Shaping an antibody against a helix-turn-helix protein

The target is a helix-turn-helix domain protein from Eubacteriales: MNELFMGLAWNKKLEILRTIKGWSQIEAAEQCQTNQKAYWNWEKGKVCPRRDSQKVIAAAFGVDIKEIFGNEYKSA

The starting design is an antibody Fv, with heavy-chain and light-chain variable domains: VH: QVQLQESGPGLVKPSQTLSLTCSFSGFSLSTFGNIVGWIRQPSGKGLEWLAHIIWDGGEHYNPSLKSRLTISKDTSKNQVSLKITSVTAADTAVYFCAHFDVAGIGYGYWGQGTLVTVSS VL: DIQMTQSTSSLSASVGDRVTITCRASQSVDDFLNWYQQKPGKAVKLLIYYASNLFSGVPSRFSGSGSGTDYTLTISSLQQEDFATYFCQQAGYSPSTFGQGTKLEIK

Predicted starting complex, target first:
């Protein structure tokens, strides 16, 4: 089984998901309820989103939070 | 185990619509991370990505061919279809469907391909 | 579109040789680079994903390396069954694009 995505850093996962969605960084920022500079800082890995932002990001991409932020998400 | 198989008409006349079907097993296209793509290869030439359809139903097309392509899915049958309108001899190729797993970031499983010849 | 260039279209080698196949992208693909093997009459096989990861079931004589725009596929000790055409593919930017292929011929 190929698990590369789950092993990538969370910021690389954002870039991949945005590309699959066909979104610009501005569009991704809007979907994630943030501004373009903040989203860019997340995607470059310069700033890790807080948990509240992580929930919004996961909802915007239509995935479970653990799919992006698994290393920072507690087991349920 | 992931498996895919293409079916198509073999021979199509110029100006007609080419219809292809990919039947697959071992994954659900509605599950996050699963993508089915169509890739073609003219005889003796390289691979050309045509389109893919993703787990949320999103459709994405090669811009050079977008006006002639339609990708669709039938989740109840585990099938993905591709249509190419107004075909010419340039559309003669082996057509592959393949499973792209976001988890692996690559086309890990391919069908054997189906040859489509466009000829008068 | 990101153009993927495999500068060598055909390469001849003997069983046991170390073979290197190169791929250059027109811009950085951030390691989202895959290698595929195609043999006549058979399904295409993924060999290497994300520049350097060996796909399940692929012999360990295959390896991938590189970064940015320049990537390589290496076969450490060529076997008779490795006669095939090898393609690189960038998978990080839409539309996904493939190199033109390098045909490996066994002497």

All structures and changes in binding described here are computed predictions, not measurements. Residues are numbered sequentially along each chain rather than by an antibody scheme.

The site is a largely helical surface where the target's hydrophobic Leu4, Phe5, Ile16, Leu17, Ile20 and Val63 lie alongside its charged Glu15, Lys21 and Glu67. The antibody meets it with its binding loops, the CDRs, and a little light-chain framework. Each step alters the best design so far, and replacements carry forward only if they improve on it.

Can leucine stand in for an aromatic ring in CDR-H1? Changing heavy-chain phenylalanine 32 to leucine makes the modelled interaction weaker. The ring rests against target Phe5, Leu17, Val63 and Glu67. With leucine, the complex cannot be placed reliably, so we can only infer that the broad ring covers this patch better.

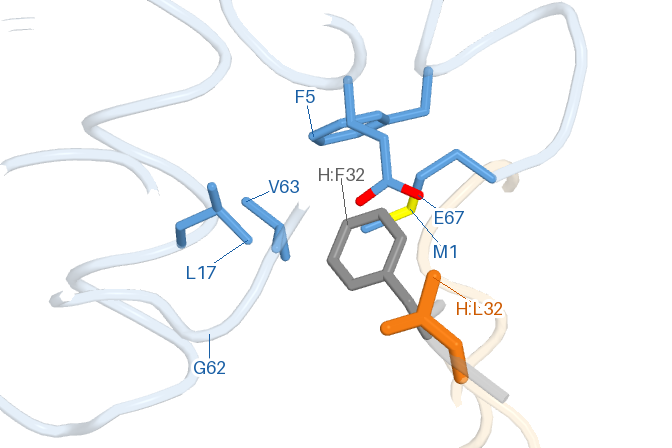
Heavy-chain phenylalanine 32 (gray) to leucine (orange), with target residues including Phe5, Leu17, Val63 and Glu67 in blue. Dashes in these pictures mark polar contacts in a single prediction; a bond that most other predictions lack is treated as absent in the text.

What happens on changing heavy-chain isoleucine 54 to aspartate, in CDR-H2? The variant scores above the start and is kept. Isoleucine touches target Ile20, whereas aspartate forms a salt bridge with target Lys21, a charge pairing that plausibly explains the gain. Nearby, heavy-chain Trp55 gains a hydrogen bond to the backbone of target Gly62 and a contact with target Val63, although light-chain Tyr50 leaves target Leu8.

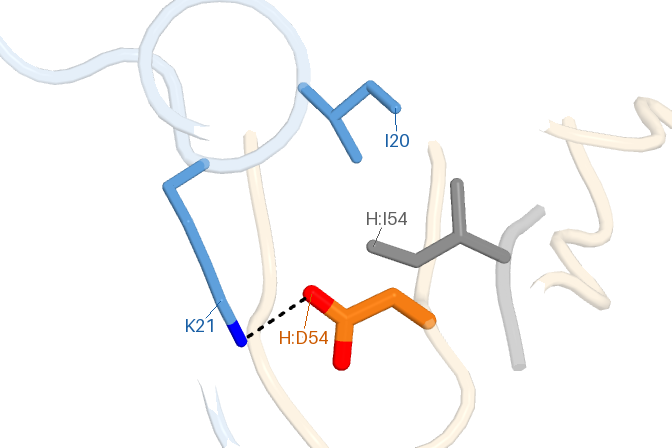
Heavy-chain isoleucine 54 to aspartate, beside target Ile20 and Lys21.

Will a different ring do in CDR-H1? With heavy-chain phenylalanine 32 to histidine, the design is expected to be a far weaker binder. Phenylalanine lies against target Phe5, Val63 and Glu67, while the histidine variant yields no dependable arrangement to inspect. Taken with leucine, this suggests that the patch favors a side chain that is both aromatic and hydrophobic.

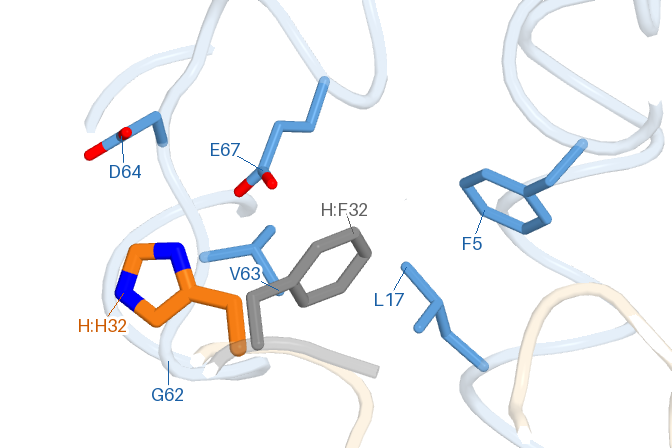
Heavy-chain phenylalanine 32 to histidine, near target Phe5, Leu17, Val63 and Glu67.

How does CDR-H3 respond to more bulk? Changing heavy-chain valine 102 to tryptophan scores below the best design so far. Valine touches target Phe5 and Ile20, and tryptophan extends that reach to Lys13, Leu17 and Glu67. However, heavy-chain Phe32 loses target Phe5, and heavy-chain Asp56 loses target Gly62. The large ring may win its contacts at the expense of others.

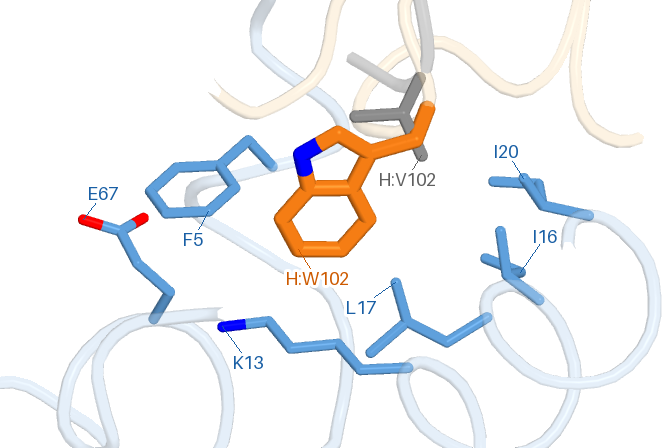
Heavy-chain valine 102 to tryptophan, among target Phe5, Lys13, Ile16, Leu17, Ile20 and Glu67.

What does a positive charge do in CDR-L3? On changing light-chain glycine 92 to lysine, the modelled interaction gets stronger, and the replacement stays. Glycine offers a backbone hydrogen bond to target Thr19, while lysine makes a salt bridge with target Glu15. That glutamate starts out close to the similarly charged light-chain Asp30, so a positive group probably suits this acidic corner.

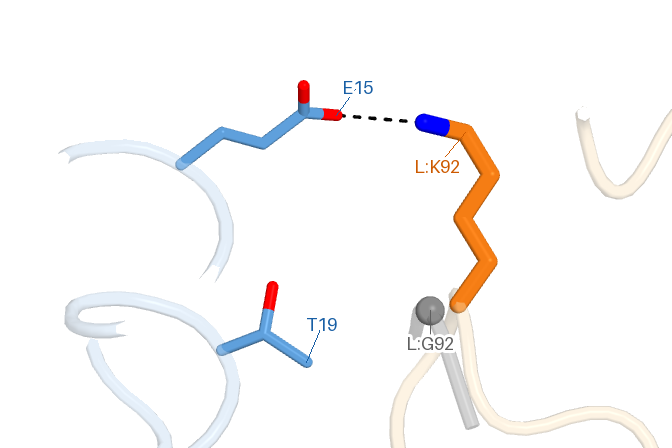
Light-chain glycine 92 to lysine, with target Glu15 and Thr19.

What follows from trimming heavy-chain phenylalanine 100 to alanine? The design scores about the same, so phenylalanine remains. This CDR-H3 ring leans on target Ile20, and alanine has no consistent contact. New interactions may compensate: heavy-chain Asp101 hydrogen-bonds to the backbone of target Asn2, and heavy-chain Ala103 and Ile105 meet target Leu4 and Thr19, respectively.

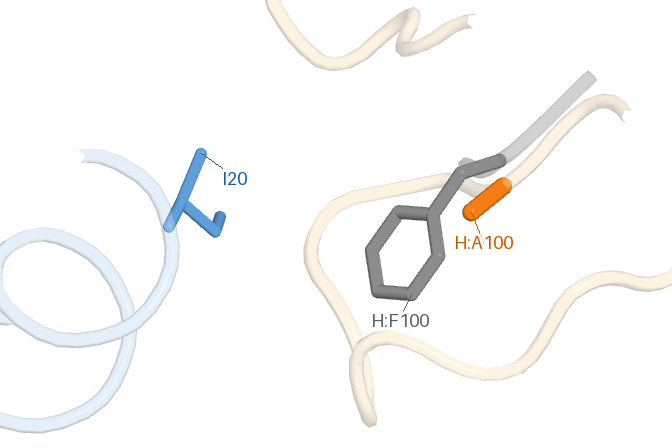
Heavy-chain phenylalanine 100 to alanine, next to target Ile20.

Can hydrophobic side chains take the place of the CDR-H2 acids? Changing heavy-chain aspartate 54 to leucine together with heavy-chain aspartate 56 to tryptophan makes the modelled interaction much weaker. Both aspartates form salt bridges with target Lys21, and the variant has no trustworthy bound structure. Lost charge pairing is a likely cause, but added bulk could matter too, and neither replacement can be blamed alone.

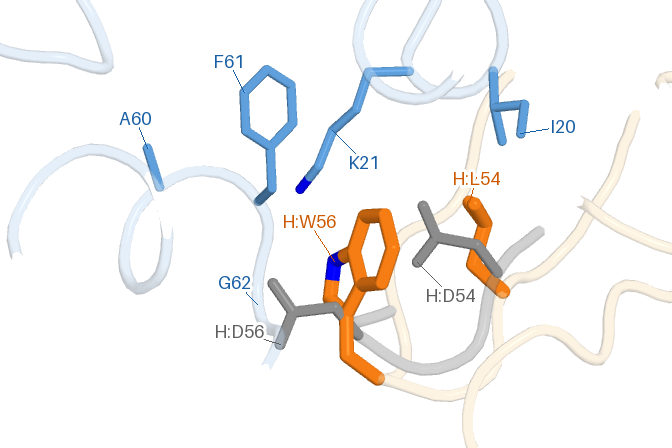
Heavy-chain aspartate 54 to leucine and aspartate 56 to tryptophan, near target Ile20, Lys21, Phe61 and Gly62.

Does adding a hydroxyl to CDR-H3 matter? Changing heavy-chain alanine 103 to serine leaves predicted binding essentially unchanged, and alanine is retained. Alanine touches target Asn2, while serine hydrogen-bonds to that residue's backbone. The bond may only repay the cost of taking the hydroxyl out of water.

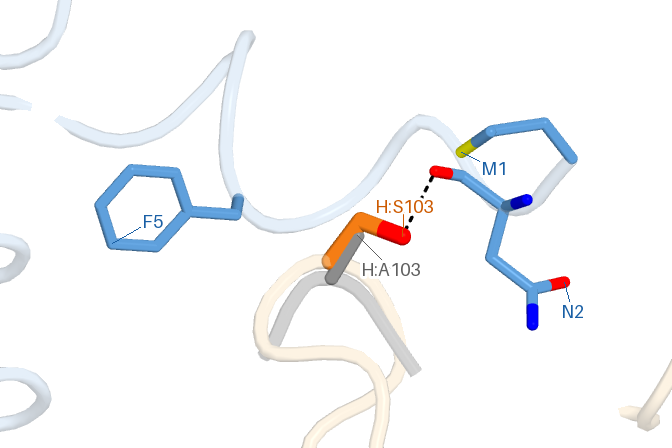
Heavy-chain alanine 103 to serine, with target Met1, Asn2 and Phe5.

What about heavy-chain histidine 52 to isoleucine, in CDR-H2? This step scores below the best design so far. Histidine both presses against target Ile20 and hydrogen-bonds to its backbone. Isoleucine preserves the packing, but its side chain cannot make the bond, which may account for part of the loss.

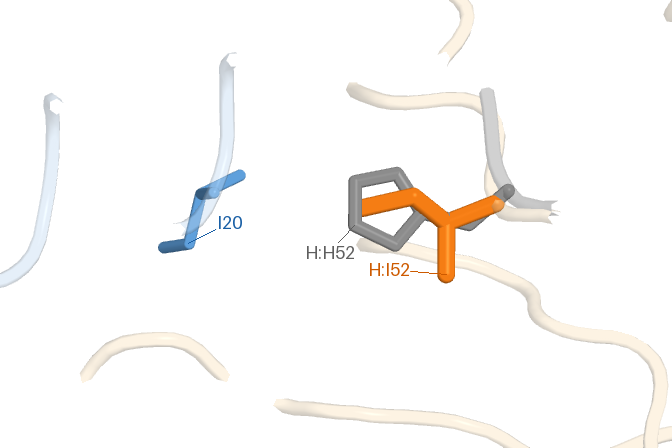
Heavy-chain histidine 52 to isoleucine, beside target Ile20.

Further along that loop, how does heavy-chain histidine 60 to valine fare? The result is expected to be a stronger binder and becomes the best design so far. The contact shifts from target Gly22 to target Lys21. Lysine has a long hydrocarbon stem beneath its charge, and a compact nonpolar side chain may fit well against it.

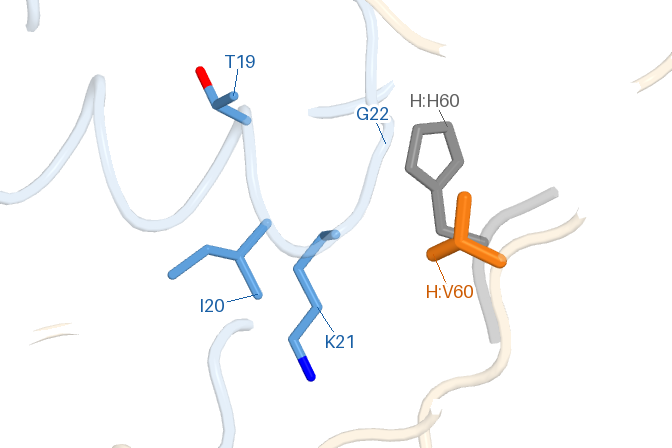
Heavy-chain histidine 60 to valine, with target Thr19, Ile20, Lys21 and Gly22.

What does a larger hydrogen-bonding ring do in CDR-H2? With heavy-chain histidine 52 to tryptophan, the modelled interaction gets weaker. Both residues touch target Ile20 and bond to its backbone, so the contacts do not explain the difference. Since isoleucine also falls short, histidine's size and polarity may matter together.

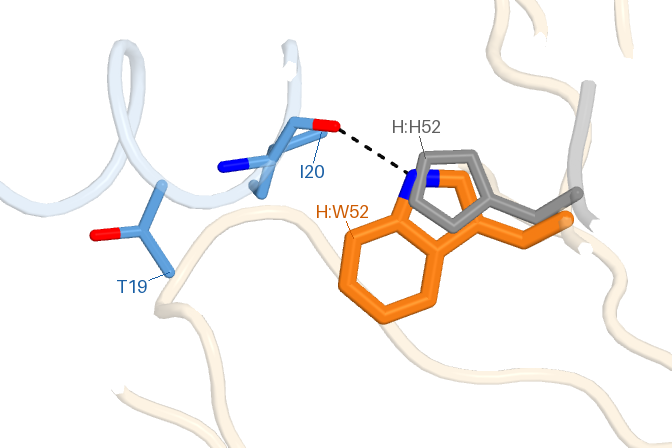
Heavy-chain histidine 52 to tryptophan, near target Thr19 and Ile20.

And if a CDR-H2 ring is removed? Changing heavy-chain tryptophan 55 to alanine scores far below the best design so far. Tryptophan covers target Leu17, Ile20 and Val63 and hydrogen-bonds to the backbone of target Gly62. Alanine sustains none of this, and heavy-chain Asp56 also loses its contact with that glycine. The ring appears to be an anchor, joining a broad hydrophobic face to a well-placed bond donor.

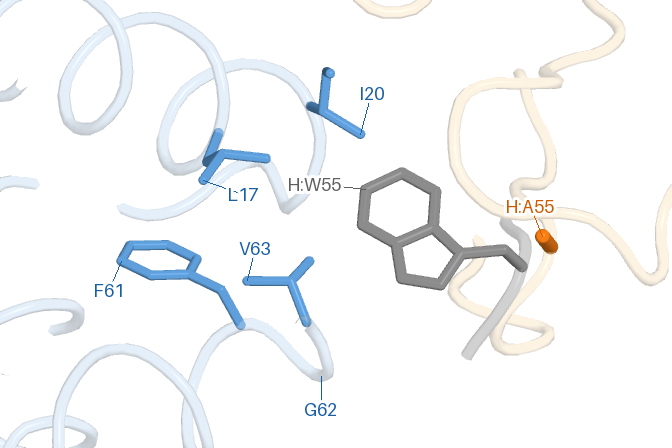
Heavy-chain tryptophan 55 to alanine, with target Leu17, Ile20, Phe61, Gly62 and Val63.

What comes of pairing heavy-chain valine 102 to isoleucine with light-chain phenylalanine 32 to tyrosine? The modelled interaction gets stronger, and both carry forward. Isoleucine keeps target Phe5 and Ile20 and adds Ile16 and Leu17. In CDR-L1, tyrosine keeps target Glu15 and Ile16, adds Thr19 and hydrogen-bonds to Glu15. Heavy-chain Ala103 also gains backbone-to-backbone hydrogen bonds with target Leu4 and Phe5. Modest growth may fit at heavy-chain position 102 where tryptophan does not, but either replacement could be responsible.

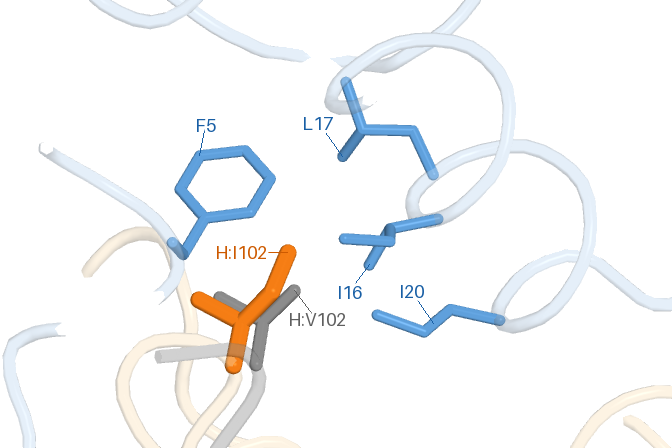
Heavy-chain valine 102 to isoleucine, among target Phe5, Ile16, Leu17 and Ile20.

How does the interface take heavy-chain valine 60 to tyrosine? This variant is expected to be a much weaker binder. Either residue touches target Lys21, but with tyrosine, heavy-chain His52 stops packing against target Ile20, heavy-chain Ile102 leaves target Ile16, and heavy-chain Ala103 loses its backbone bond to target Leu4. Valine outperforms both histidine and tyrosine, suggesting that a ring here disturbs the fit.

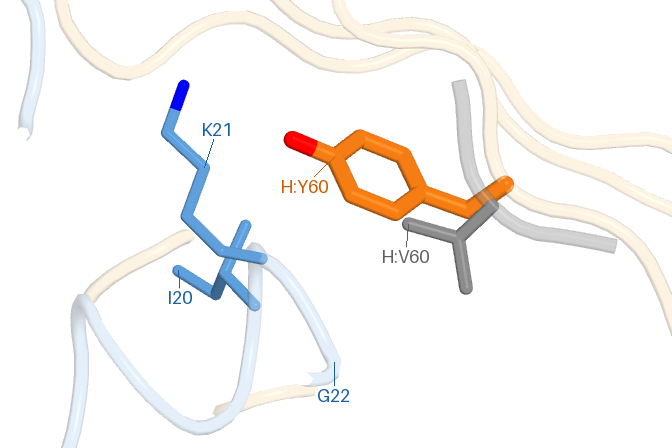
Heavy-chain valine 60 to tyrosine, beside target Ile20, Lys21 and Gly22.

What if a CDR-H3 glycine acquires a side chain? Changing heavy-chain glycine 104 to isoleucine scores above the best design so far and is adopted. Glycine only grazes target Asn2, and isoleucine merely brushes target Leu4. Light-chain Lys92 gains a backbone hydrogen bond to target Thr19, yet heavy-chain Ile102 loses target Ile16 and Leu17, and light-chain Tyr32 loses its bond to target Glu15. These contacts offer no clear explanation, though a stiffer loop is one possibility.

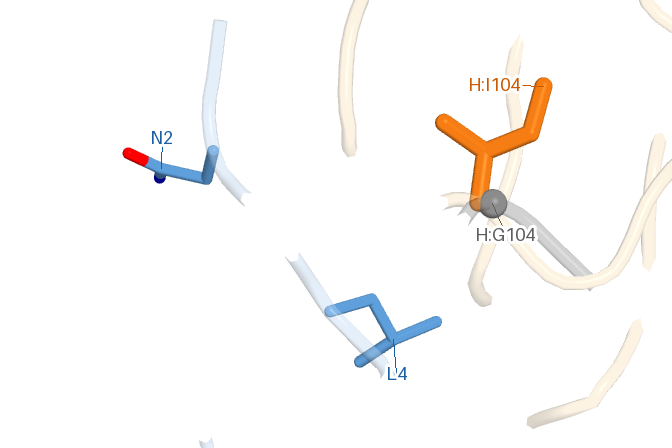
Heavy-chain glycine 104 to isoleucine, near target Asn2 and Leu4.

With its neighbors changed, what does heavy-chain alanine 103 to serine do now? The modelled interaction again holds about level, and alanine stays. Both residues make backbone hydrogen bonds with target Leu4 and Phe5, and serine adds a bond to the backbone of target Asn2. As before, the hydroxyl seems to bring no net benefit.

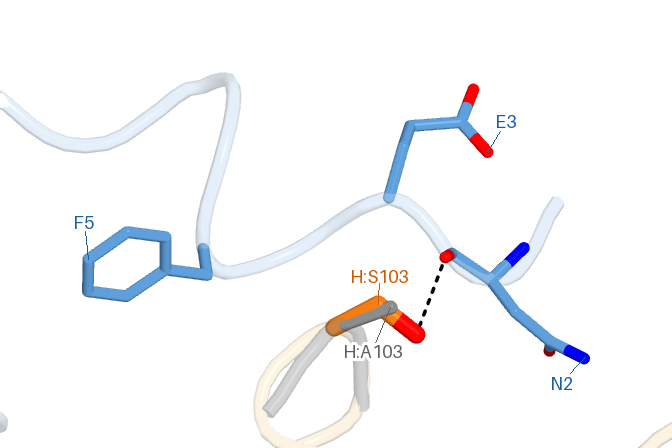
Heavy-chain alanine 103 to serine, with target Asn2, Glu3 and Phe5.

The best design overall is expected to be a far stronger binder than the start. Its heavy-chain replacements are isoleucine 54 to aspartate, histidine 60 to valine, valine 102 to isoleucine and glycine 104 to isoleucine. Its light-chain replacements are phenylalanine 32 to tyrosine and glycine 92 to lysine.

Its interface is predicted with confidence, and its sequence is: VH: QVQLQESGPGLVKPSQTLSLTCSFSGFSLSTFGNIVGWIRQPSGKGLEWLAHIDWDGGEVYNPSLKSRLTISKDTSKNQVSLKITSVTAADTAVYFCAHFDIAIIGYGYWGQGTLVTVSS VL: DIQMTQSTSSLSASVGDRVTITCRASQSVDDYLNWYQQKPGKAVKLLIYYASNLFSGVPSRFSGSGSGTDYTLTISSLQQEDFATYFCQQAKYSPSTFGQGTKLEIK

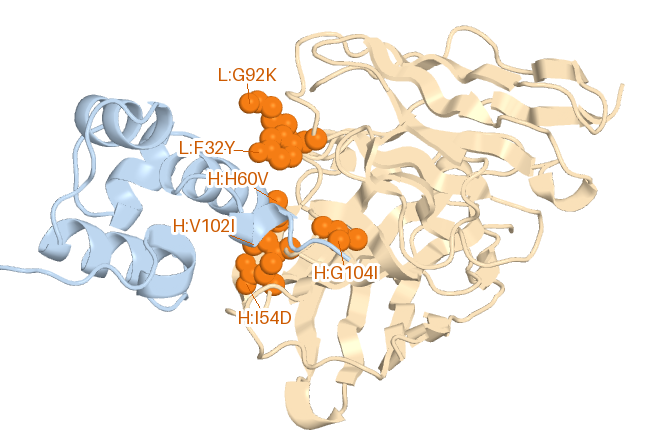
The whole final complex, with the target pale blue, the antibody pale orange and side chains that differ from the start as orange spheres.

So what does this target want from a binder? The predictions favor aromatic cover for its hydrophobic surface, with heavy-chain Phe32 against target Phe5 and Val63, and heavy-chain Trp55 across target Leu17, Ile20 and Val63. They also favor complementary charges, with heavy-chain Asp54 and Asp56 at target Lys21 and light-chain Lys92 at target Glu15.

Around these, the preferred heavy-chain residues are histidine at 52, bonded to the backbone of target Ile20, a compact valine at 60 and, for less clear reasons, isoleucine at 104. Heavy-chain Ile102 and light-chain Tyr32 are supported only as a pair. Heavy-chain position 103 holds target Leu4 and Phe5 through its backbone and accepts alanine or serine, while the ring at heavy-chain position 100 appears dispensable.

On the heavy chain, the predictions argue against shrinking the rings at 32 and 55, exchanging both CDR-H2 aspartates for hydrophobic residues, or putting bulky aromatics at 52, 60 or 102. An added contact does not by itself strengthen predicted binding, so each replacement has to be judged by its effect on the whole interface.